# A nanobody against an actinomycete DUF115 protein

The binder covers a mostly helical, largely nonpolar surface of a DUF115 domain-containing protein from Actinomycetes. Small alanines and glycines lie among bulkier side chains, with a few positive charges nearby. Every structure and binding outcome here is predicted, not measured.

Target sequence, possibly a single domain: MEVNDFYWYSRQITDQLAPKISPKYRPIVLASGGAGAWDLAIPILVGALSKEDVVITTAEKDALRELMEFRREPLTYLEQIRTSD

Starting nanobody: QVQLVESGGGLVQAGGSLRLSCAASERLSDNTVVGWFRQAPGKEREFVAAIYLGDGSTDYADSVKGRFTISRDNNKNTISLQMNSLKPEDTAVYYCAAVDIFSITDVFDPYKHWGQGTQVTVSS

A model of the two together, with the target as the first chain:
């Protein structure tokens, strides 16, 4: 994965998953992405999904894992997220 | 340190309106999200509305969507919450808080500093 791919996929998965988190976290995730700080937006999105026990697809979780691994972020909270399929 | 002071609370009849203000002690940067929260007695503090100062985008709790409007006064360090069609269940102490998105230290609890709040009481 190249840096431009990281920004593109981060935007796509955030647009897809932000509607599933509450407005407690959503404005902060969207503001971080809007500022171009995807390295901040993705961990916040993962934390919110985990904290709020949001169920996502395996494909969505795999996309998030790839982004977190590209940034060398810990996967602890990501692996706690339950999948629907 | 930026300090936030809430004002504009009061007693109002159901169906009425109030406008709350959140005054900042210094200019808030465009990297700031300002949120309004409320807490009724014996309940946890809950999110009401937020505005991102970078692009003016807003978000609302479902219980207030369509009735409340958050906005920024461009000539002041003030964030307002216009509350219309008030209901007894809106009775609470209302708090504002701000977070700079580049200064978050706890992803799960990004709003760390709270004012003393302003009481809103809606009678039937």
């Amino acid at each position: 994965m190249e840096v431009n791919d990281f920004y593109w996929y981060s935007r796509q998965i955030t647009d897809q998953l932000a509607p599933k988190i509450s407005p407690k976290y959503r404005p902060i995730v969207l503001a971080s992405g809007g500022a171009g700080a995807w390295d901040l937006a993705i961990p916040i999105l993962v934390g919110a999904l985990s904290k709020e026990d949001v169920v996502i697809t395996t494909a969505e979780k795999d996309a998030l894992r790839e982004l977190m691994e590209f940034r060398r972020e810990p996967l602890t909270y990501l692996e706690q997220i339950r999948t629907s399929d | 340190q930026v300090q936030l002071v809430e004002s504009g609370g009061g007693l109002v009849q159901a169906g009425g309106s109030l406008r709350l203000s959140c005054a900042a002690s210094e200019r808030l940067s465009d990297n700031t999200v300002v949120g309004w929260f409320r807490q009724a007695p014996g309940k946890e503090r809950e999110f009401v509305a937020a505005i991102y100062l970078g692009d003016g985008s807003t978000d609302y709790a479902d219980s207030v969507k369509g009735r409340f409007t958050i906005s920024r006064d461009n000539n002041k360090n003030t964030i307002s919450l216009q509350m219309n069609s008030l209901k007894p269940e809106d009775t609470a102490v209302y708090y504002c808080a701000a977070v700079d998105i580049f200064s978050i230290t706890d992803v799960f609890d990004p709003y760390k500093h709270w004012g003393q709040g302003t009481q809103v009481t809606v009678s039937s």

Residues are numbered sequentially along each chain, without an antibody numbering scheme. Each step makes one or more swaps in the nanobody, whose binding loops are CDR1, CDR2 and CDR3, and is compared with the current lead, the best design so far.

## Step 1

Q: What happens with Tyr52Phe and Asp59Tyr in CDR2, plus Phe102Asn and Phe108Ser in CDR3?

A: Computed binding goes down. Position 59 loses its salt bridge to target Arg26. Asn102 only grazes target Leu40, where phenylalanine covered Ala35, Ala37 and Leu40. Ser108 hydrogen-bonds to target Tyr77 but leaves Gly47 and Lys51, while Phe52 still meets Ala31. Lost nonpolar contact and charge pairing are both plausible causes.

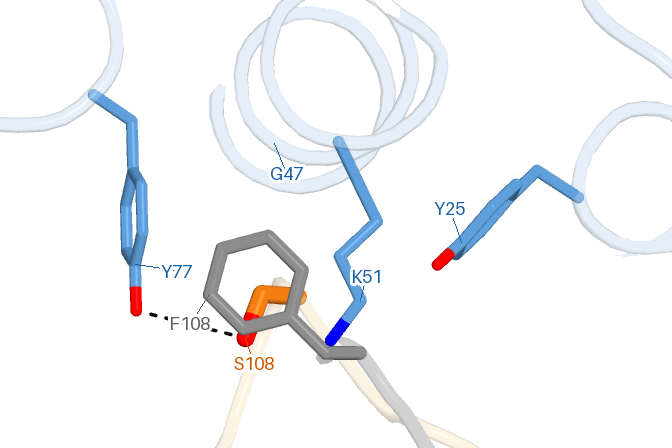
Phe108Ser near target Tyr25, Gly47, Lys51 and Tyr77, with the old side chain gray, the new one orange and the target blue. Each close-up shows one of several predicted models, with close polar atoms joined by dashes; the description keeps to bonds found in a majority of the models.

## Step 2

Q: How does Tyr111Asn in CDR3 fare?

A: It is predicted to be very harmful. The tyrosine rests against target Ile28, and with asparagine the nanobody cannot be placed reliably. A short, polar amide is probably a poor substitute for a ring covering a hydrocarbon side chain.

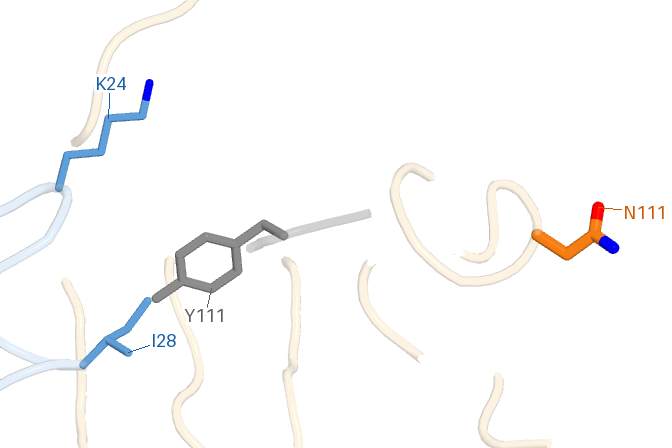
Tyr111Asn overlaid on the earlier pose, near target Lys24 and Ile28.

## Step 3

Q: What about Val33Leu in CDR1, together with Asp59Ser, Ile101Leu and Phe108Asn?

A: This variant is far less likely to bind, by the model, and its position is uncertain. The swaps reshape the side chains meeting target Ile28 and Ala31, remove the charge facing Arg26, and take the ring away from Gly47, Lys51 and Tyr77. Their effects cannot be separated.

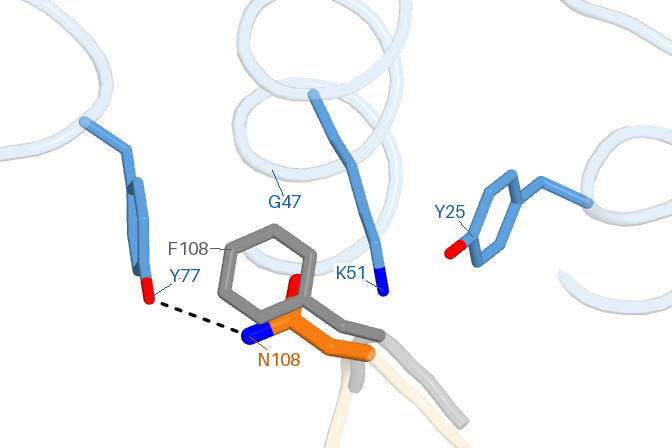
Phe108Asn near target Tyr25, Gly47, Lys51 and Tyr77.

## Step 4

Q: What does Asn31Tyr do in CDR1?

A: Computed binding goes up, and this becomes the current lead. Asparagine has no consistent partner, whereas tyrosine reaches target Ala35. The ring likely helps by covering the alanine's small nonpolar surface.

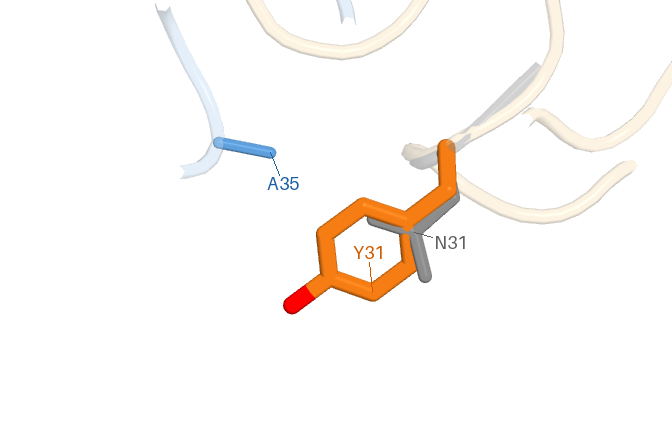
Asn31Tyr beside target Ala35.

## Step 5

Q: How does the model respond to Val107Tyr in CDR3?

A: The swap is predicted to be harmless, with no clear gain, so valine stays. Tyrosine keeps target Ile44 and adds Pro43, while binder Val33 picks up Pro27. There seems to be room here, but extra contact does not automatically pay.

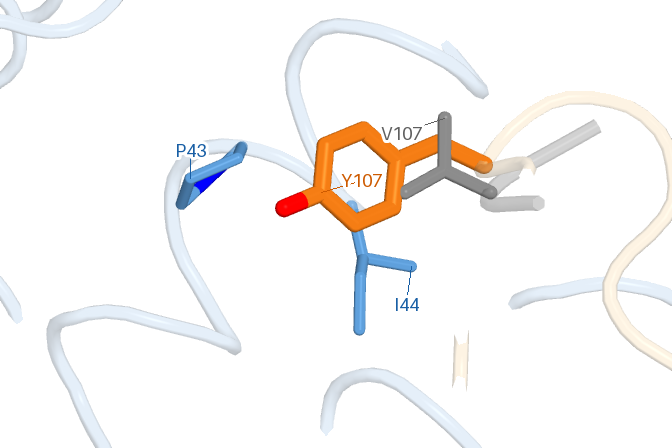
Val107Tyr beside target Pro43 and Ile44.

## Step 6

Q: Suppose Asp59Met joins the CDR3 swaps Val99Ile, Ile101Met and Ile104Leu?

A: Computed binding drops sharply, and no dependable arrangement emerges. Methionine cannot form aspartate's salt bridge with target Arg26. The other swaps stay nonpolar but change the shapes facing Ile28, Ala31, Ser32 and Ile44, so poor fit may also contribute.

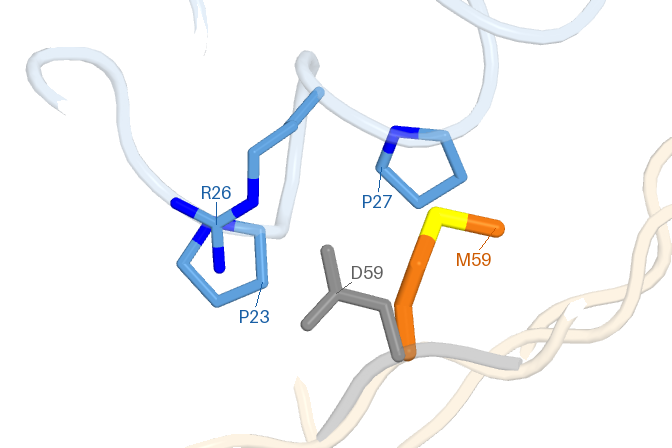
Asp59Met overlaid on the earlier pose, near target Pro23, Arg26 and Pro27.

## Step 7

Q: What follows from Tyr31Gln?

A: The nanobody is less likely to bind, by the model. Glutamine holds no lasting contact with the target. Binder Phe102 takes up target Ala35, but Ile101 loses Ser32. With both amides trailing tyrosine, the ring appears to be what helps.

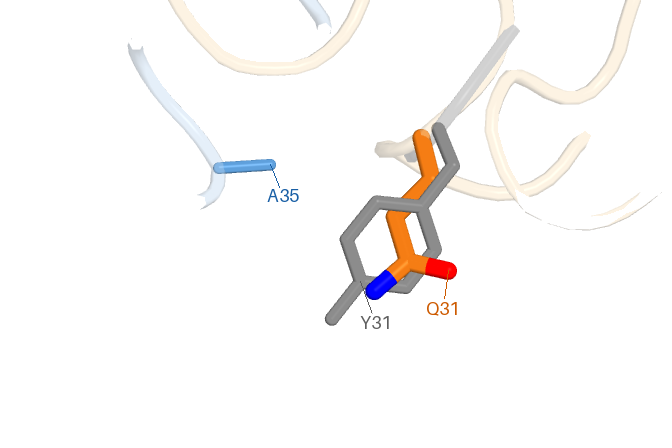
Tyr31Gln beside target Ala35.

## Step 8

Q: How do Tyr31Leu, Asp59Gly, Ile101Phe and Tyr111Thr fare together?

A: The set is predicted to be very harmful, leaving the binder's placement unresolved. It removes the rings covering target Ala35 and Ile28, deletes the partner of Arg26, and adds bulk opposite Ala31 and Ser32. The position 111 change echoes step 2, but is not isolated here.

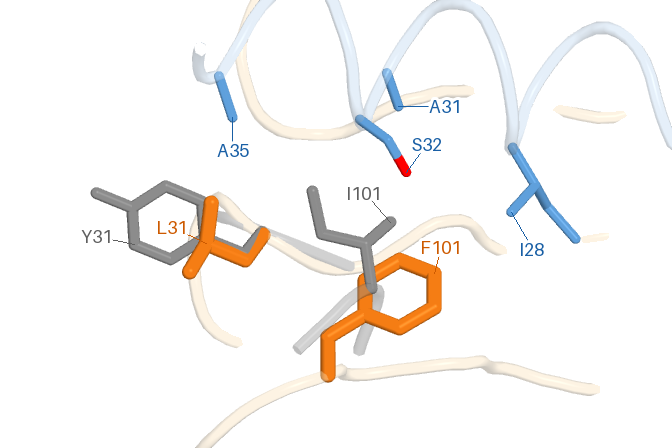
Ile101Phe and Tyr31Leu overlaid on the earlier pose, near target Ile28, Ala31, Ser32 and Ala35.

## Step 9

Q: What does Pro110Leu do in CDR3?

A: This swap is predicted to be helpful and joins Tyr31 in the current lead. Proline touches only target Ile28, while leucine also reaches Tyr25. Binder Phe108 loses its backbone hydrogen bond to Tyr25, a cost that the broader nonpolar contact apparently outweighs.

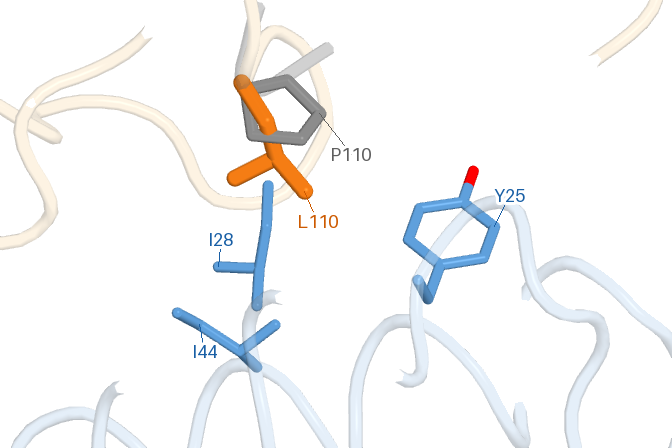
Pro110Leu near target Tyr25, Ile28 and Ile44.

## Step 10

Q: What about Tyr52Phe on its own?

A: Computed binding falls, so tyrosine stays. The swap removes just a hydroxyl group, and either ring lies against target Ala31. The contacts do not explain the decline.

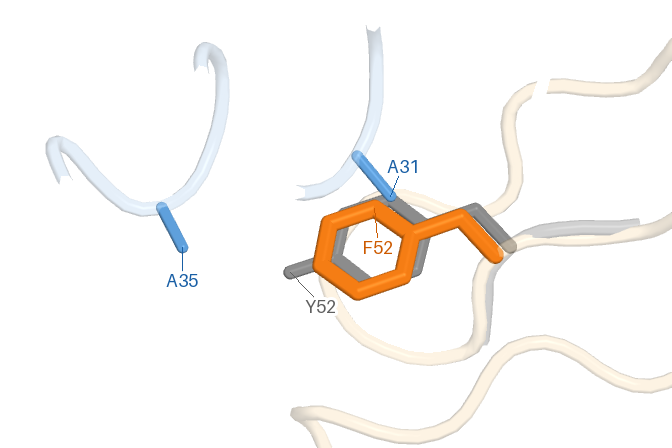
Tyr52Phe near target Ala31 and Ala35.

## Step 11

Q: What comes of Val33Thr, Asp59Gly, Val107Ile and Leu110Phe?

A: By the model, the variant is much less likely to bind, and it has no trustworthy placement. Threonine brings a hydroxyl to the position facing target Ile28, and glycine abandons Arg26. The swaps at 107 and 110 enlarge side chains facing Ile44, Tyr25 and Ile28. None can be blamed individually.

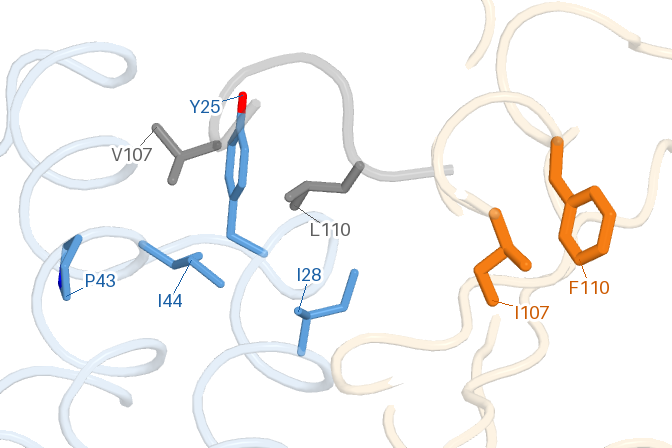
Val107Ile and Leu110Phe overlaid on the earlier pose, near target Tyr25, Ile28, Pro43 and Ile44.

## Step 12

Q: How does Val33Tyr fare in CDR1?

A: Computed binding goes down steeply. Valine sits against target Ile28, and with tyrosine the model cannot settle on a complex. The space is probably too tight for a ring.

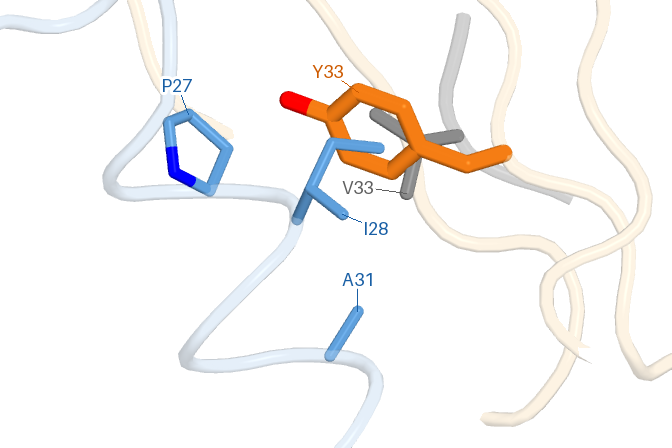
Val33Tyr near target Pro27, Ile28 and Ala31.

## Step 13

Q: What is the effect of Ile101Arg in CDR3?

A: The swap is predicted to be strongly harmful. Isoleucine covers target Ala31 and Ser32, but arginine finds no stable partner. Other contacts shift: binder Ala50 leaves target Pro27, and Phe102 loses Ala37 while gaining Ile28. A long, charged side chain seems ill suited to a patch with no opposite charge.

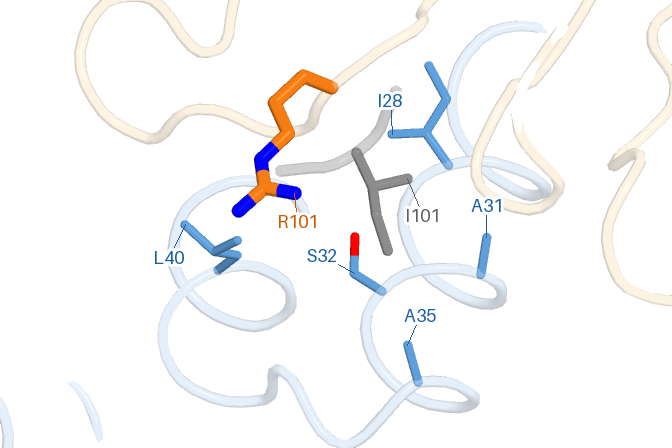
Ile101Arg near target Ile28, Ala31, Ser32, Ala35 and Leu40.

## Step 14

Q: What if CDR3 takes Val99Phe, Ile104His, Phe108Val and Leu110Tyr?

A: Computed binding falls a long way. His104 loses isoleucine's light touch on target Ile28 and Ile44, and Tyr110 trades Tyr25 for Ile44. Yet Phe99 meets Ile28 more fully, and Val108 keeps the ring's partners while restoring the backbone hydrogen bond to Tyr25. These mixed changes do not readily explain so large a loss.

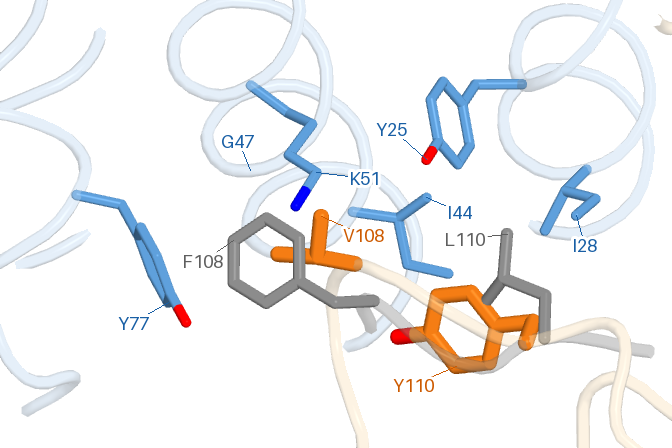
Phe108Val and Leu110Tyr near target Tyr25, Ile28, Ile44, Gly47, Lys51 and Tyr77.

## Step 15

Q: How do Tyr52Phe, Ile101Val, Val107Thr and Leu110Phe fare together?

A: The nanobody is more likely to bind, by the model, and all four swaps enter the current lead. Phe110 adds target Ile44 to Tyr25 and Ile28, Thr107 adds Pro43, and Phe52 adds Gly34. The smaller Val101 keeps Ala31 and Ser32, and binder Ile104 now reaches Leu40.

Better overall packing is the likely reason, though no single swap earns the credit. Tyr52Phe alone lowered computed binding, so it either depends on its companions or is a cost they offset.

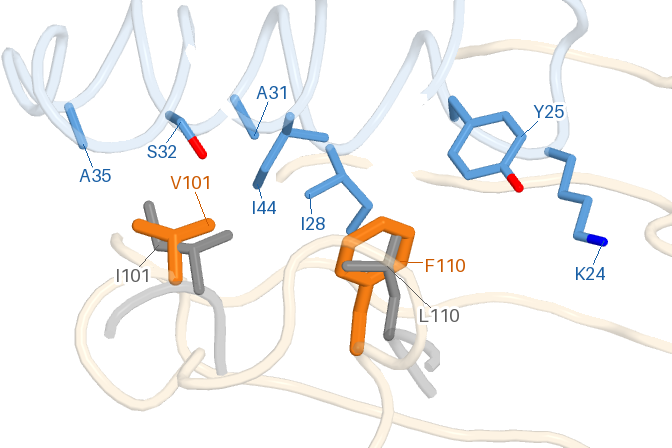
Ile101Val and Leu110Phe near target Tyr25, Ile28, Ala31, Ser32 and Ile44.

## Step 16

Q: What happens with Asp59Glu, Ile104Ala, Thr107Pro and Phe110Tyr?

A: Together they are predicted to be very harmful. Glutamate preserves the salt bridge to target Arg26, but Ala104 falls short of Leu40 and Ile44. Pro107 loses Pro43, Tyr110 loses Tyr25, and binder Phe52 leaves Gly34. Thinner nonpolar coverage probably matters, and keeping the charge pair does not rescue it.

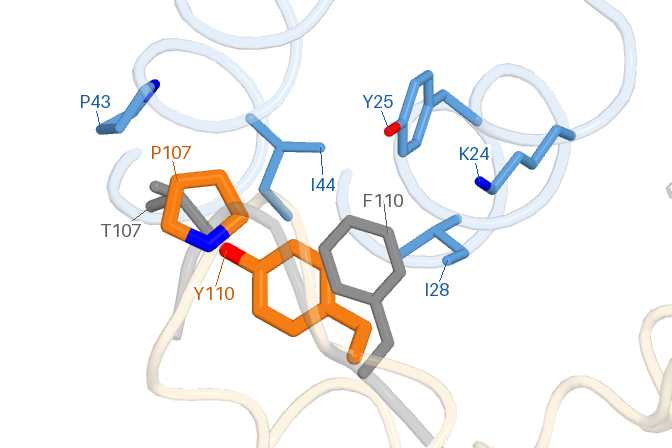
Phe110Tyr and Thr107Pro near target Lys24, Tyr25, Ile28, Pro43 and Ile44.

## Step 17

Q: What does Ile104Val do in CDR3?

A: Computed binding goes down, so isoleucine stays. Valine keeps target Ile44 but exchanges Leu40 for Ile28. Binder Thr107 loses Pro43 and Ile44, although Phe108 gains Ile44. Isoleucine's extra carbon may help both to reach Leu40 and to seat the loop.

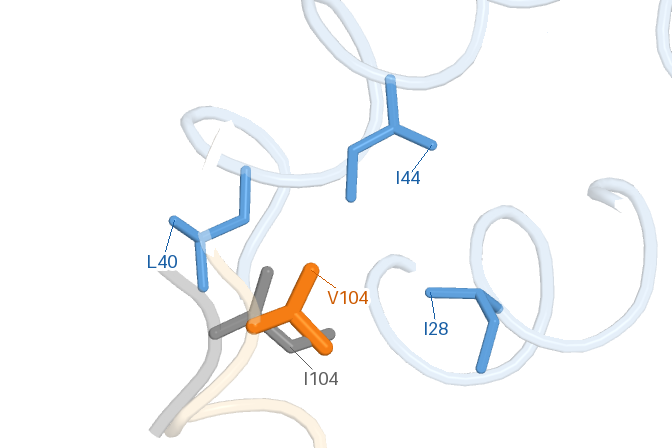
Ile104Val near target Ile28, Leu40 and Ile44.

## What this target wants

The best design comes from step 15 and carries Asn31Tyr, Tyr52Phe, Ile101Val, Val107Thr and Pro110Phe. It is far more likely to bind than the starting nanobody, by the model, and its interface is predicted with confidence.

Final nanobody: QVQLVESGGGLVQAGGSLRLSCAASERLSDYTVVGWFRQAPGKEREFVAAIFLGDGSTDYADSVKGRFTISRDNNKNTISLQMNSLKPEDTAVYYCAAVDVFSITDTFDFYKHWGQGTQVTVSS

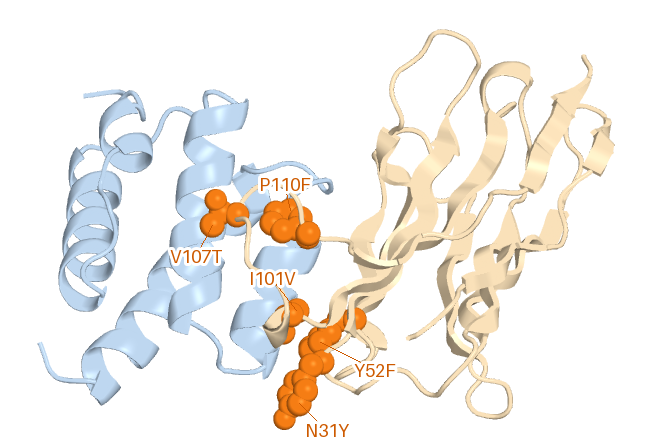
The final complex, with the target pale blue, the binder pale orange and side chains that differ from the start as orange spheres.

The predictions favor close nonpolar coverage of target Ile28, using a compact valine at binder position 33, tyrosine at 111, and leucine or phenylalanine at 110, which also reaches target Tyr25. They favor a ring at 31 over target Ala35, valine or isoleucine at 101 against Ala31 and Ser32, and isoleucine at 104 against Leu40 and Ile44. Position 107 is more tolerant, and the preferred ring at 52 may depend on its surroundings.

Every lead also keeps Asp59 opposite target Arg26, Phe102 by Ala37, and Phe108 against Gly47, Lys51 and Tyr77. These were changed only in groups, so their individual worth is less certain.

The predictions argue against a bulky ring at 33, a positive charge at 101, polar amides at 31 or 111, and a shorter side chain at 104. Overall, they favor nonpolar side chains sized to each patch, with a negative charge retained beside target Arg26.